# Substitutions in a minibinder against a histidine kinase

The surface this binder covers is a largely nonpolar helix and its neighboring loops, edged with polar side chains. It belongs to a histidine kinase from Alphaproteobacteria, and the sequence may represent just one domain.

Target sequence: MGVAETITLTHSWPVYEASWRLPIIPQEHAGRAVLEALGVGLWSCRLADNALTWSQAVHDLFGIPVEEKLTRSLAASLYLPESRTAMEELRAYAIRHHRGFTLDAQLRRPDGDIRWMRLTAAPVLCEGRVVRLTGTKQDVTAEYEGEGTTSIRQTTGASRERDPAVRIPSTL

The 72-residue starting minibinder: SIEDYGLESTKVIDVVADGEPYYAIIFIFPNITLDNVLKAAKEYLEENPDALSFFFFRKEGKIWLVFVFKRN

The binder lays its β-sheet across target Ala30, Val34, Leu35 and Leu38, with hydrogen bonds to target Glu28, His29 and Gln138. All structures and changes in binding described here are predictions, not measurements. Each variant is built from, and compared with, the incumbent, the best design so far.

## Phe57→Arg

Phe57→Arg, in the binder's third strand, is predicted to weaken binding. The phenylalanine rests against target Leu38 and Val40. The variant cannot be placed reliably, so its contacts are unknown, but a charged group probably suits this greasy patch poorly.

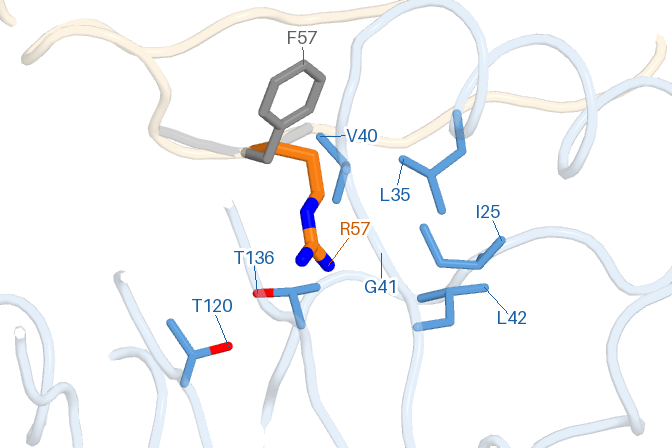
Phe57→Arg overlaid on the earlier pose, with the old side chain gray, the new one orange, and target residues including Leu35 and Val40 blue. In every panel, a dashed line is a polar contact in that particular model; the discussion ignores those that don't recur across predictions.

## Phe55→Trp

The calculation disfavors Phe55→Trp, on the same strand. Binder Phe55 fits against target Pro26, Val34 and Leu35. No dependable pose emerges with tryptophan, whose double ring may be too large for that space.

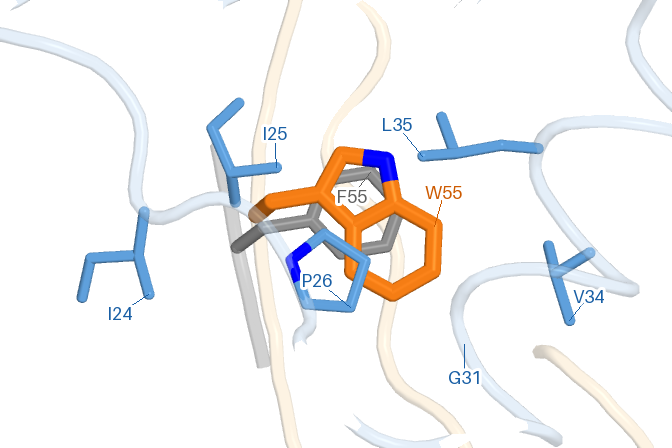
Phe55→Trp with target Pro26, Val34 and Leu35.

## Ala17→Ser and Phe55→Met

With Ala17→Ser and Phe55→Met together, computed binding goes up, and this variant becomes the incumbent. In the first strand, alanine only grazes the target, whereas serine hydrogen-bonds to target His29, including its backbone, and lies against Ala30. The flexible methionine keeps phenylalanine's partners and adds target Gly31.

The binder shifts, and its Lys59 gains a hydrogen bond to the backbone of target Leu38. Neither substitution is tested alone, so the credit cannot be divided.

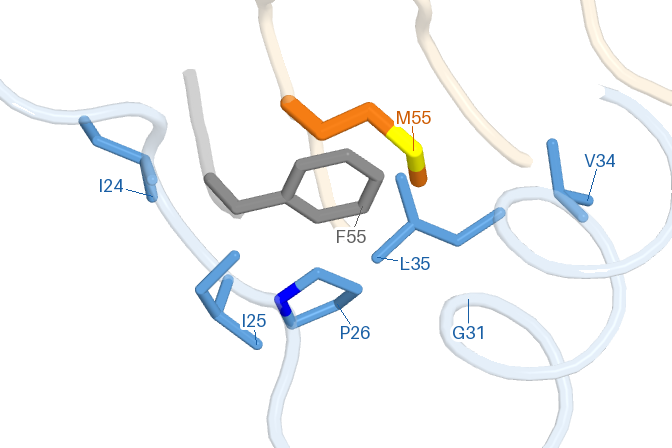
Phe55→Met with target Pro26, Gly31, Val34 and Leu35.

## Asp35→Leu

Asp35→Leu, in the binder's first helix, underperforms in silico. The aspartate has no lasting contact with the target, and the variant's placement is uncertain, so the contacts do not explain the result.

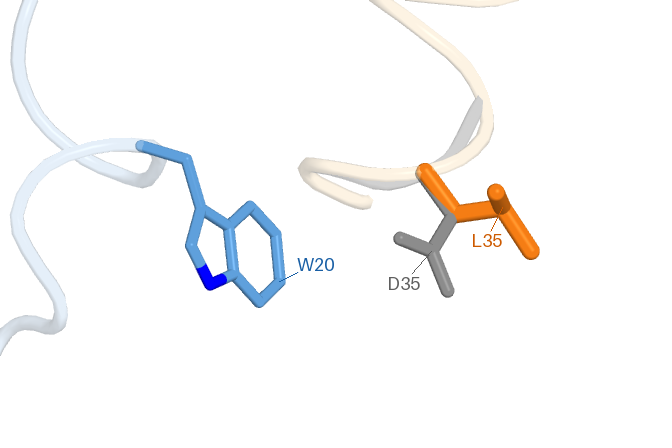
Asp35→Leu overlaid on the earlier pose, with target Trp20.

## Phe57→Trp and Glu60→Asp

Combining Phe57→Trp with Glu60→Asp makes the modelled interaction much weaker. The incumbent's Phe57 touches target Pro23, Leu35, Leu38 and Val40, while its loop residue Glu60 has no consistent partner. The variant yields no trustworthy pose. Crowding at position 57 is plausible, but either substitution could contribute.

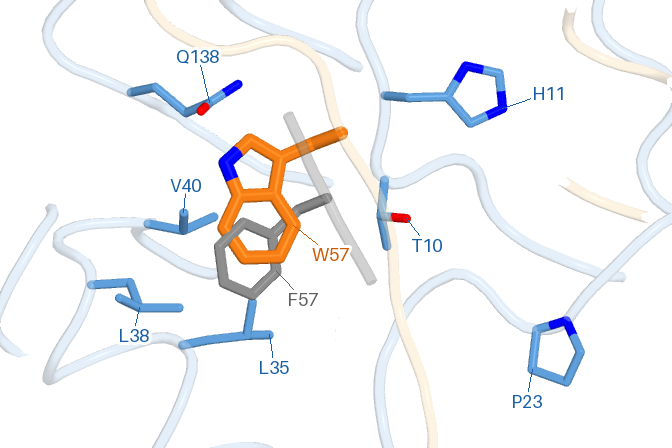
Phe57→Trp with target Pro23, Leu35, Leu38 and Val40.

## Leu34→Glu

Leu34→Glu, in the binder's first helix, is predicted to strengthen binding and is carried forward. Leucine leans on target Trp20. As the pose adjusts, glutamate preserves that contact and forms a salt bridge with target Arg21. Pairing opposite charges likely accounts for the gain.

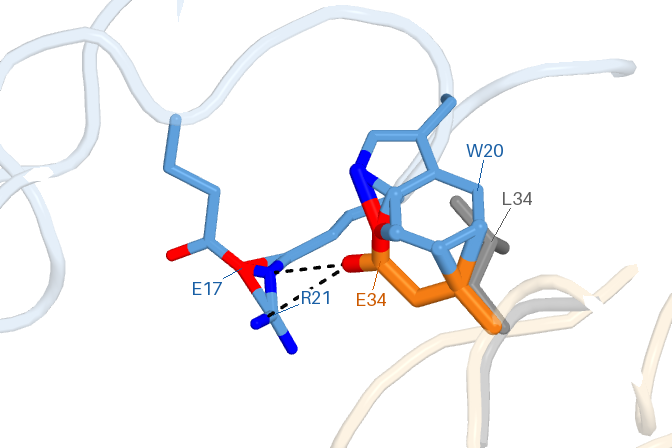
Leu34→Glu with target Glu17, Trp20 and Arg21.

## Phe54→Trp

The third-strand substitution Phe54→Trp is favored by the calculation and joins the incumbent. Both rings contact target Ile24, so no new partner explains the result. The broader indole may cover that side chain better, or the accompanying shift of the binder may help.

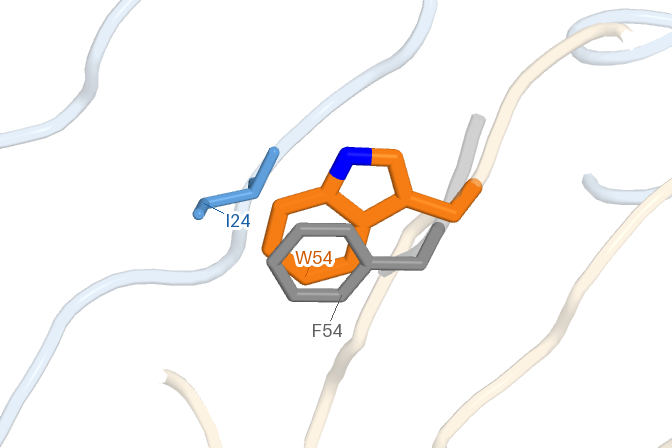
Phe54→Trp with target Ile24.

## Phe57→Trp

Computed binding goes down with Phe57→Trp alone. Tryptophan meets target Leu35, Leu38 and Val40, just as phenylalanine does, but the binder moves. Its Arg58 loses a backbone hydrogen bond to target Gln138, and its Lys59 loses the bond to target Leu38. The extra bulk seems to displace the neighboring stretch of strand.

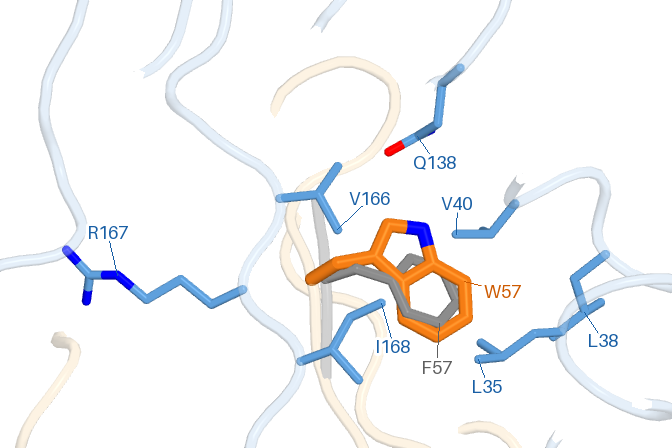
Phe57→Trp with target Leu35, Leu38, Val40 and Gln138, the earlier binder overlaid on the new pose.

## Ile13→Ser

Ile13→Ser, in the first strand, is strongly disfavored by the calculation. Isoleucine covers target Leu38, while the small, polar serine finds no stable partner. Binder Val66 reaches Leu38 in the altered pose, but binder Ser17 loses its hold on target Ala30 and the His29 backbone. The isoleucine may therefore help seat the whole strand.

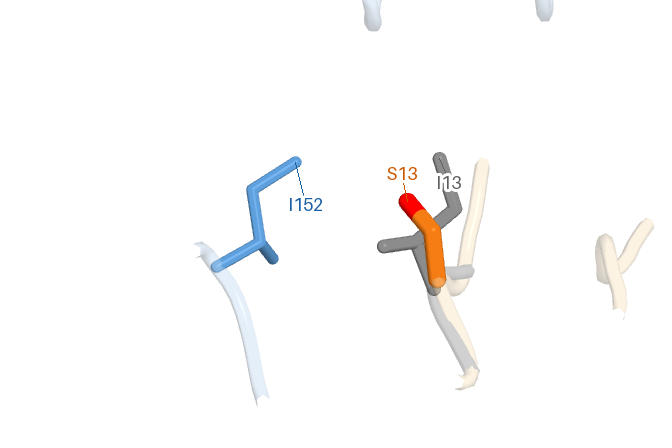
Ile13→Ser with target Ile152, the earlier binder overlaid on the new pose.

## Met55→Gly

The modelled interaction gets weaker with Met55→Gly. Methionine fills the space among target Pro26, Gly31, Val34 and Leu35, whereas glycine only brushes target Ile24 and Pro26. Removing the side chain probably leaves a cavity and may loosen the strand. Taken with the tryptophan result, this suggests a site suited to intermediate size.

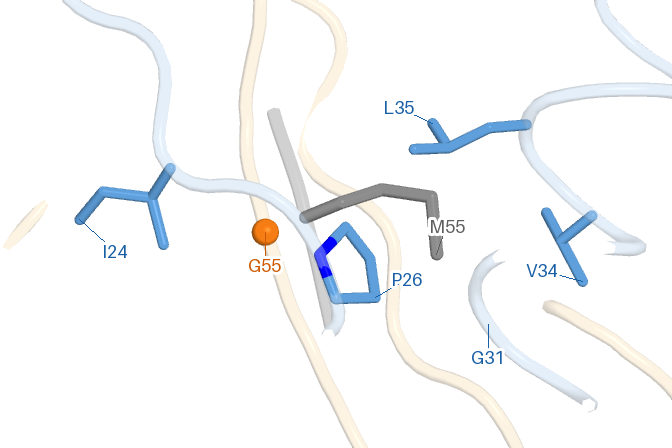
Met55→Gly with target Pro26, Gly31, Val34 and Leu35.

## Val16→Thr

Val16→Thr leaves computed binding essentially unchanged, and the incumbent keeps valine. Although the pose shifts, both first-strand side chains merely skim target Ala33. Exchanging a methyl for a hydroxyl apparently matters little at so marginal a contact.

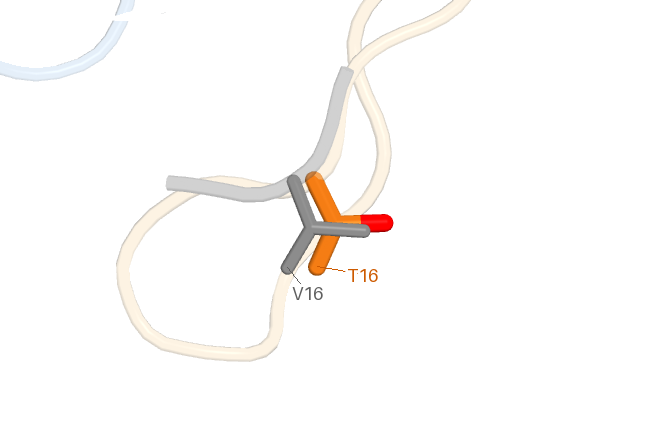
Val16→Thr, with no target residue near enough to draw.

## Phe57→Tyr

Phe57→Tyr is predicted to weaken binding sharply. Tyrosine retains target Leu38 and Val40 but loses Leu35. The binder shifts, its Phe56 no longer nestles against target Ile24, and its Lys59 loses the hydrogen bond to target Leu38. The added hydroxyl is likely too polar or too protruding for a site that also disfavors arginine and tryptophan.

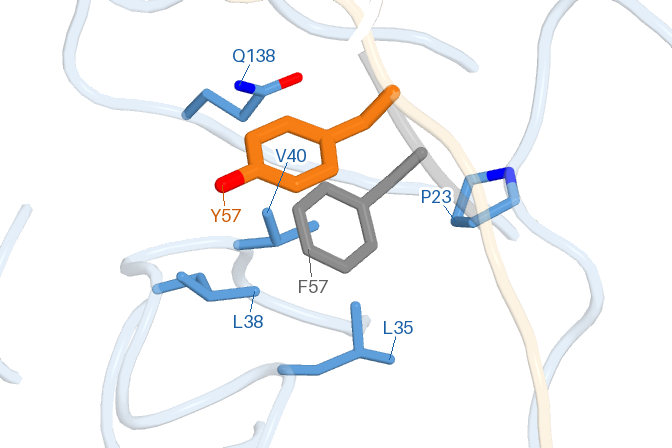
Phe57→Tyr with target Pro23, Leu35, Leu38 and Val40.

## Phe56→Tyr

Phe56→Tyr, one position earlier in the strand, outperforms the incumbent in silico and replaces it. Phenylalanine touches target Ile24 and shares a backbone hydrogen bond with it. Tyrosine gives up that bond but stays against Ile24, adds target Trp20, and hydrogen-bonds to the backbone of target Ser19.

In the adjusted pose, binder Val37 also meets Trp20, and binder Phe57 regains target Pro23. This hydroxyl probably helps because it has a polar partner within reach.

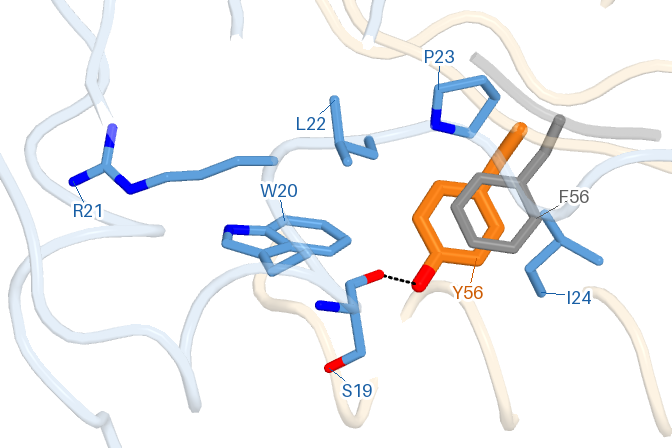
Phe56→Tyr with target Ser19, Trp20 and Ile24.

## Arg58→Ile

The third-strand variant Arg58→Ile underperforms in silico. Both side chains lie against target Trp20, but the backbone hydrogen bond to target Gln138 disappears, as does the bond from binder Asp18 to target His29. The shorter, branched isoleucine may disrupt these indirectly by changing how the binder sits.

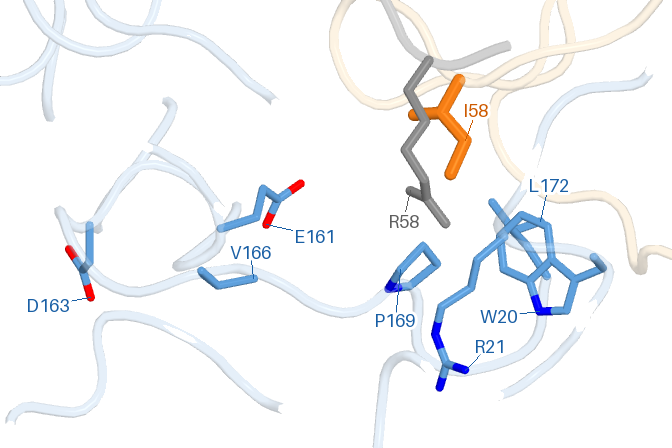
Arg58→Ile with target Trp20, Arg21 and Asp163.

## Lys59→Arg

With Lys59→Arg, also in the third strand, computed binding falls. Arginine keeps lysine's hydrogen bond to the backbone of target Leu38 and adds one to target Gln138. However, the binder moves: its Trp54 and Tyr56 leave target Ile24, and its Asp18 loses the bond to target His29. These distant losses appear to outweigh the local gain.

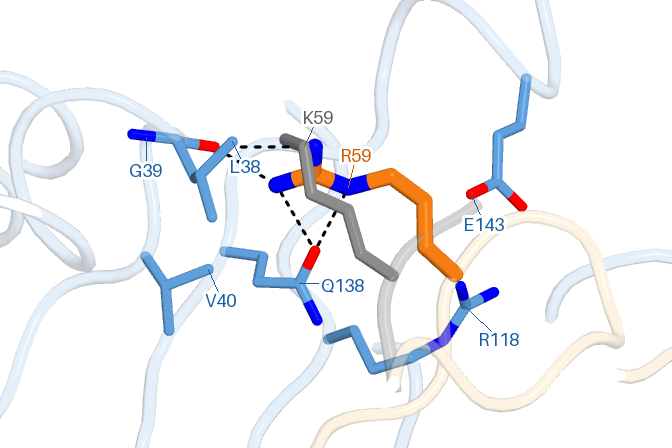
Lys59→Arg with target Leu38, Gln138 and Glu143.

## The final design

The best design carries Ala17→Ser, Leu34→Glu, Phe54→Trp, Phe55→Met and Phe56→Tyr. It is predicted to bind much more strongly than the starting design, and its interface is modelled with confidence.

Final sequence: SIEDYGLESTKVIDVVSDGEPYYAIIFIFPNITEDNVLKAAKEYLEENPDALSWMYFRKEGKIWLVFVFKRN

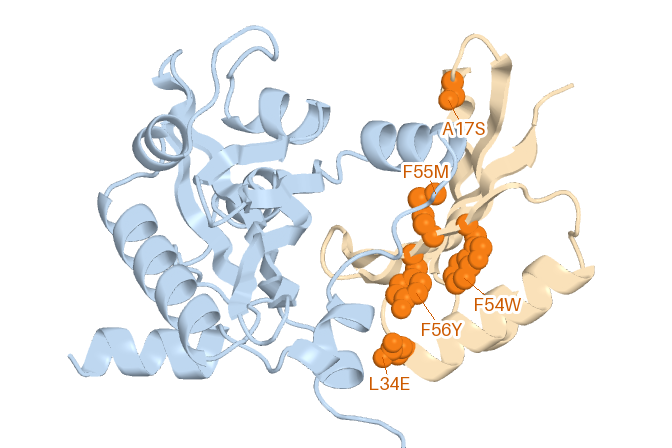
The final complex, with the target pale blue, the binder pale orange, and side chains that differ from the start as orange spheres.

## What this target wants from a binder

The predictions favor closely fitted nonpolar side chains over the target helix. Binder Ile13 covers target Leu38, binder Met55 lies between target Pro26, Val34 and Leu35, and binder Phe57 spans target Pro23, Leu35, Leu38 and Val40. Beside this core, large aromatics are favored, with binder Trp54 on target Ile24 and binder Tyr56 reaching target Trp20 and Ser19.

At the rim, the predictions favor polar groups with partners. Binder Ser17, whose benefit is seen only together with Met55, joins binder Asp18 at target His29. Binder Arg58 and Lys59 engage target Gln138 and Leu38, respectively. Binder Glu34 initially pairs with target Arg21, although in the final model it hydrogen-bonds to target Ser19 instead.

The calculations argue against a larger or more polar side chain at binder position 57, a small polar one at 13, and either extreme of size at 55. They also disfavor leucine at 35, isoleucine at 58 and arginine at 59. A new contact is best judged by what happens to the rest of the interface when it forms.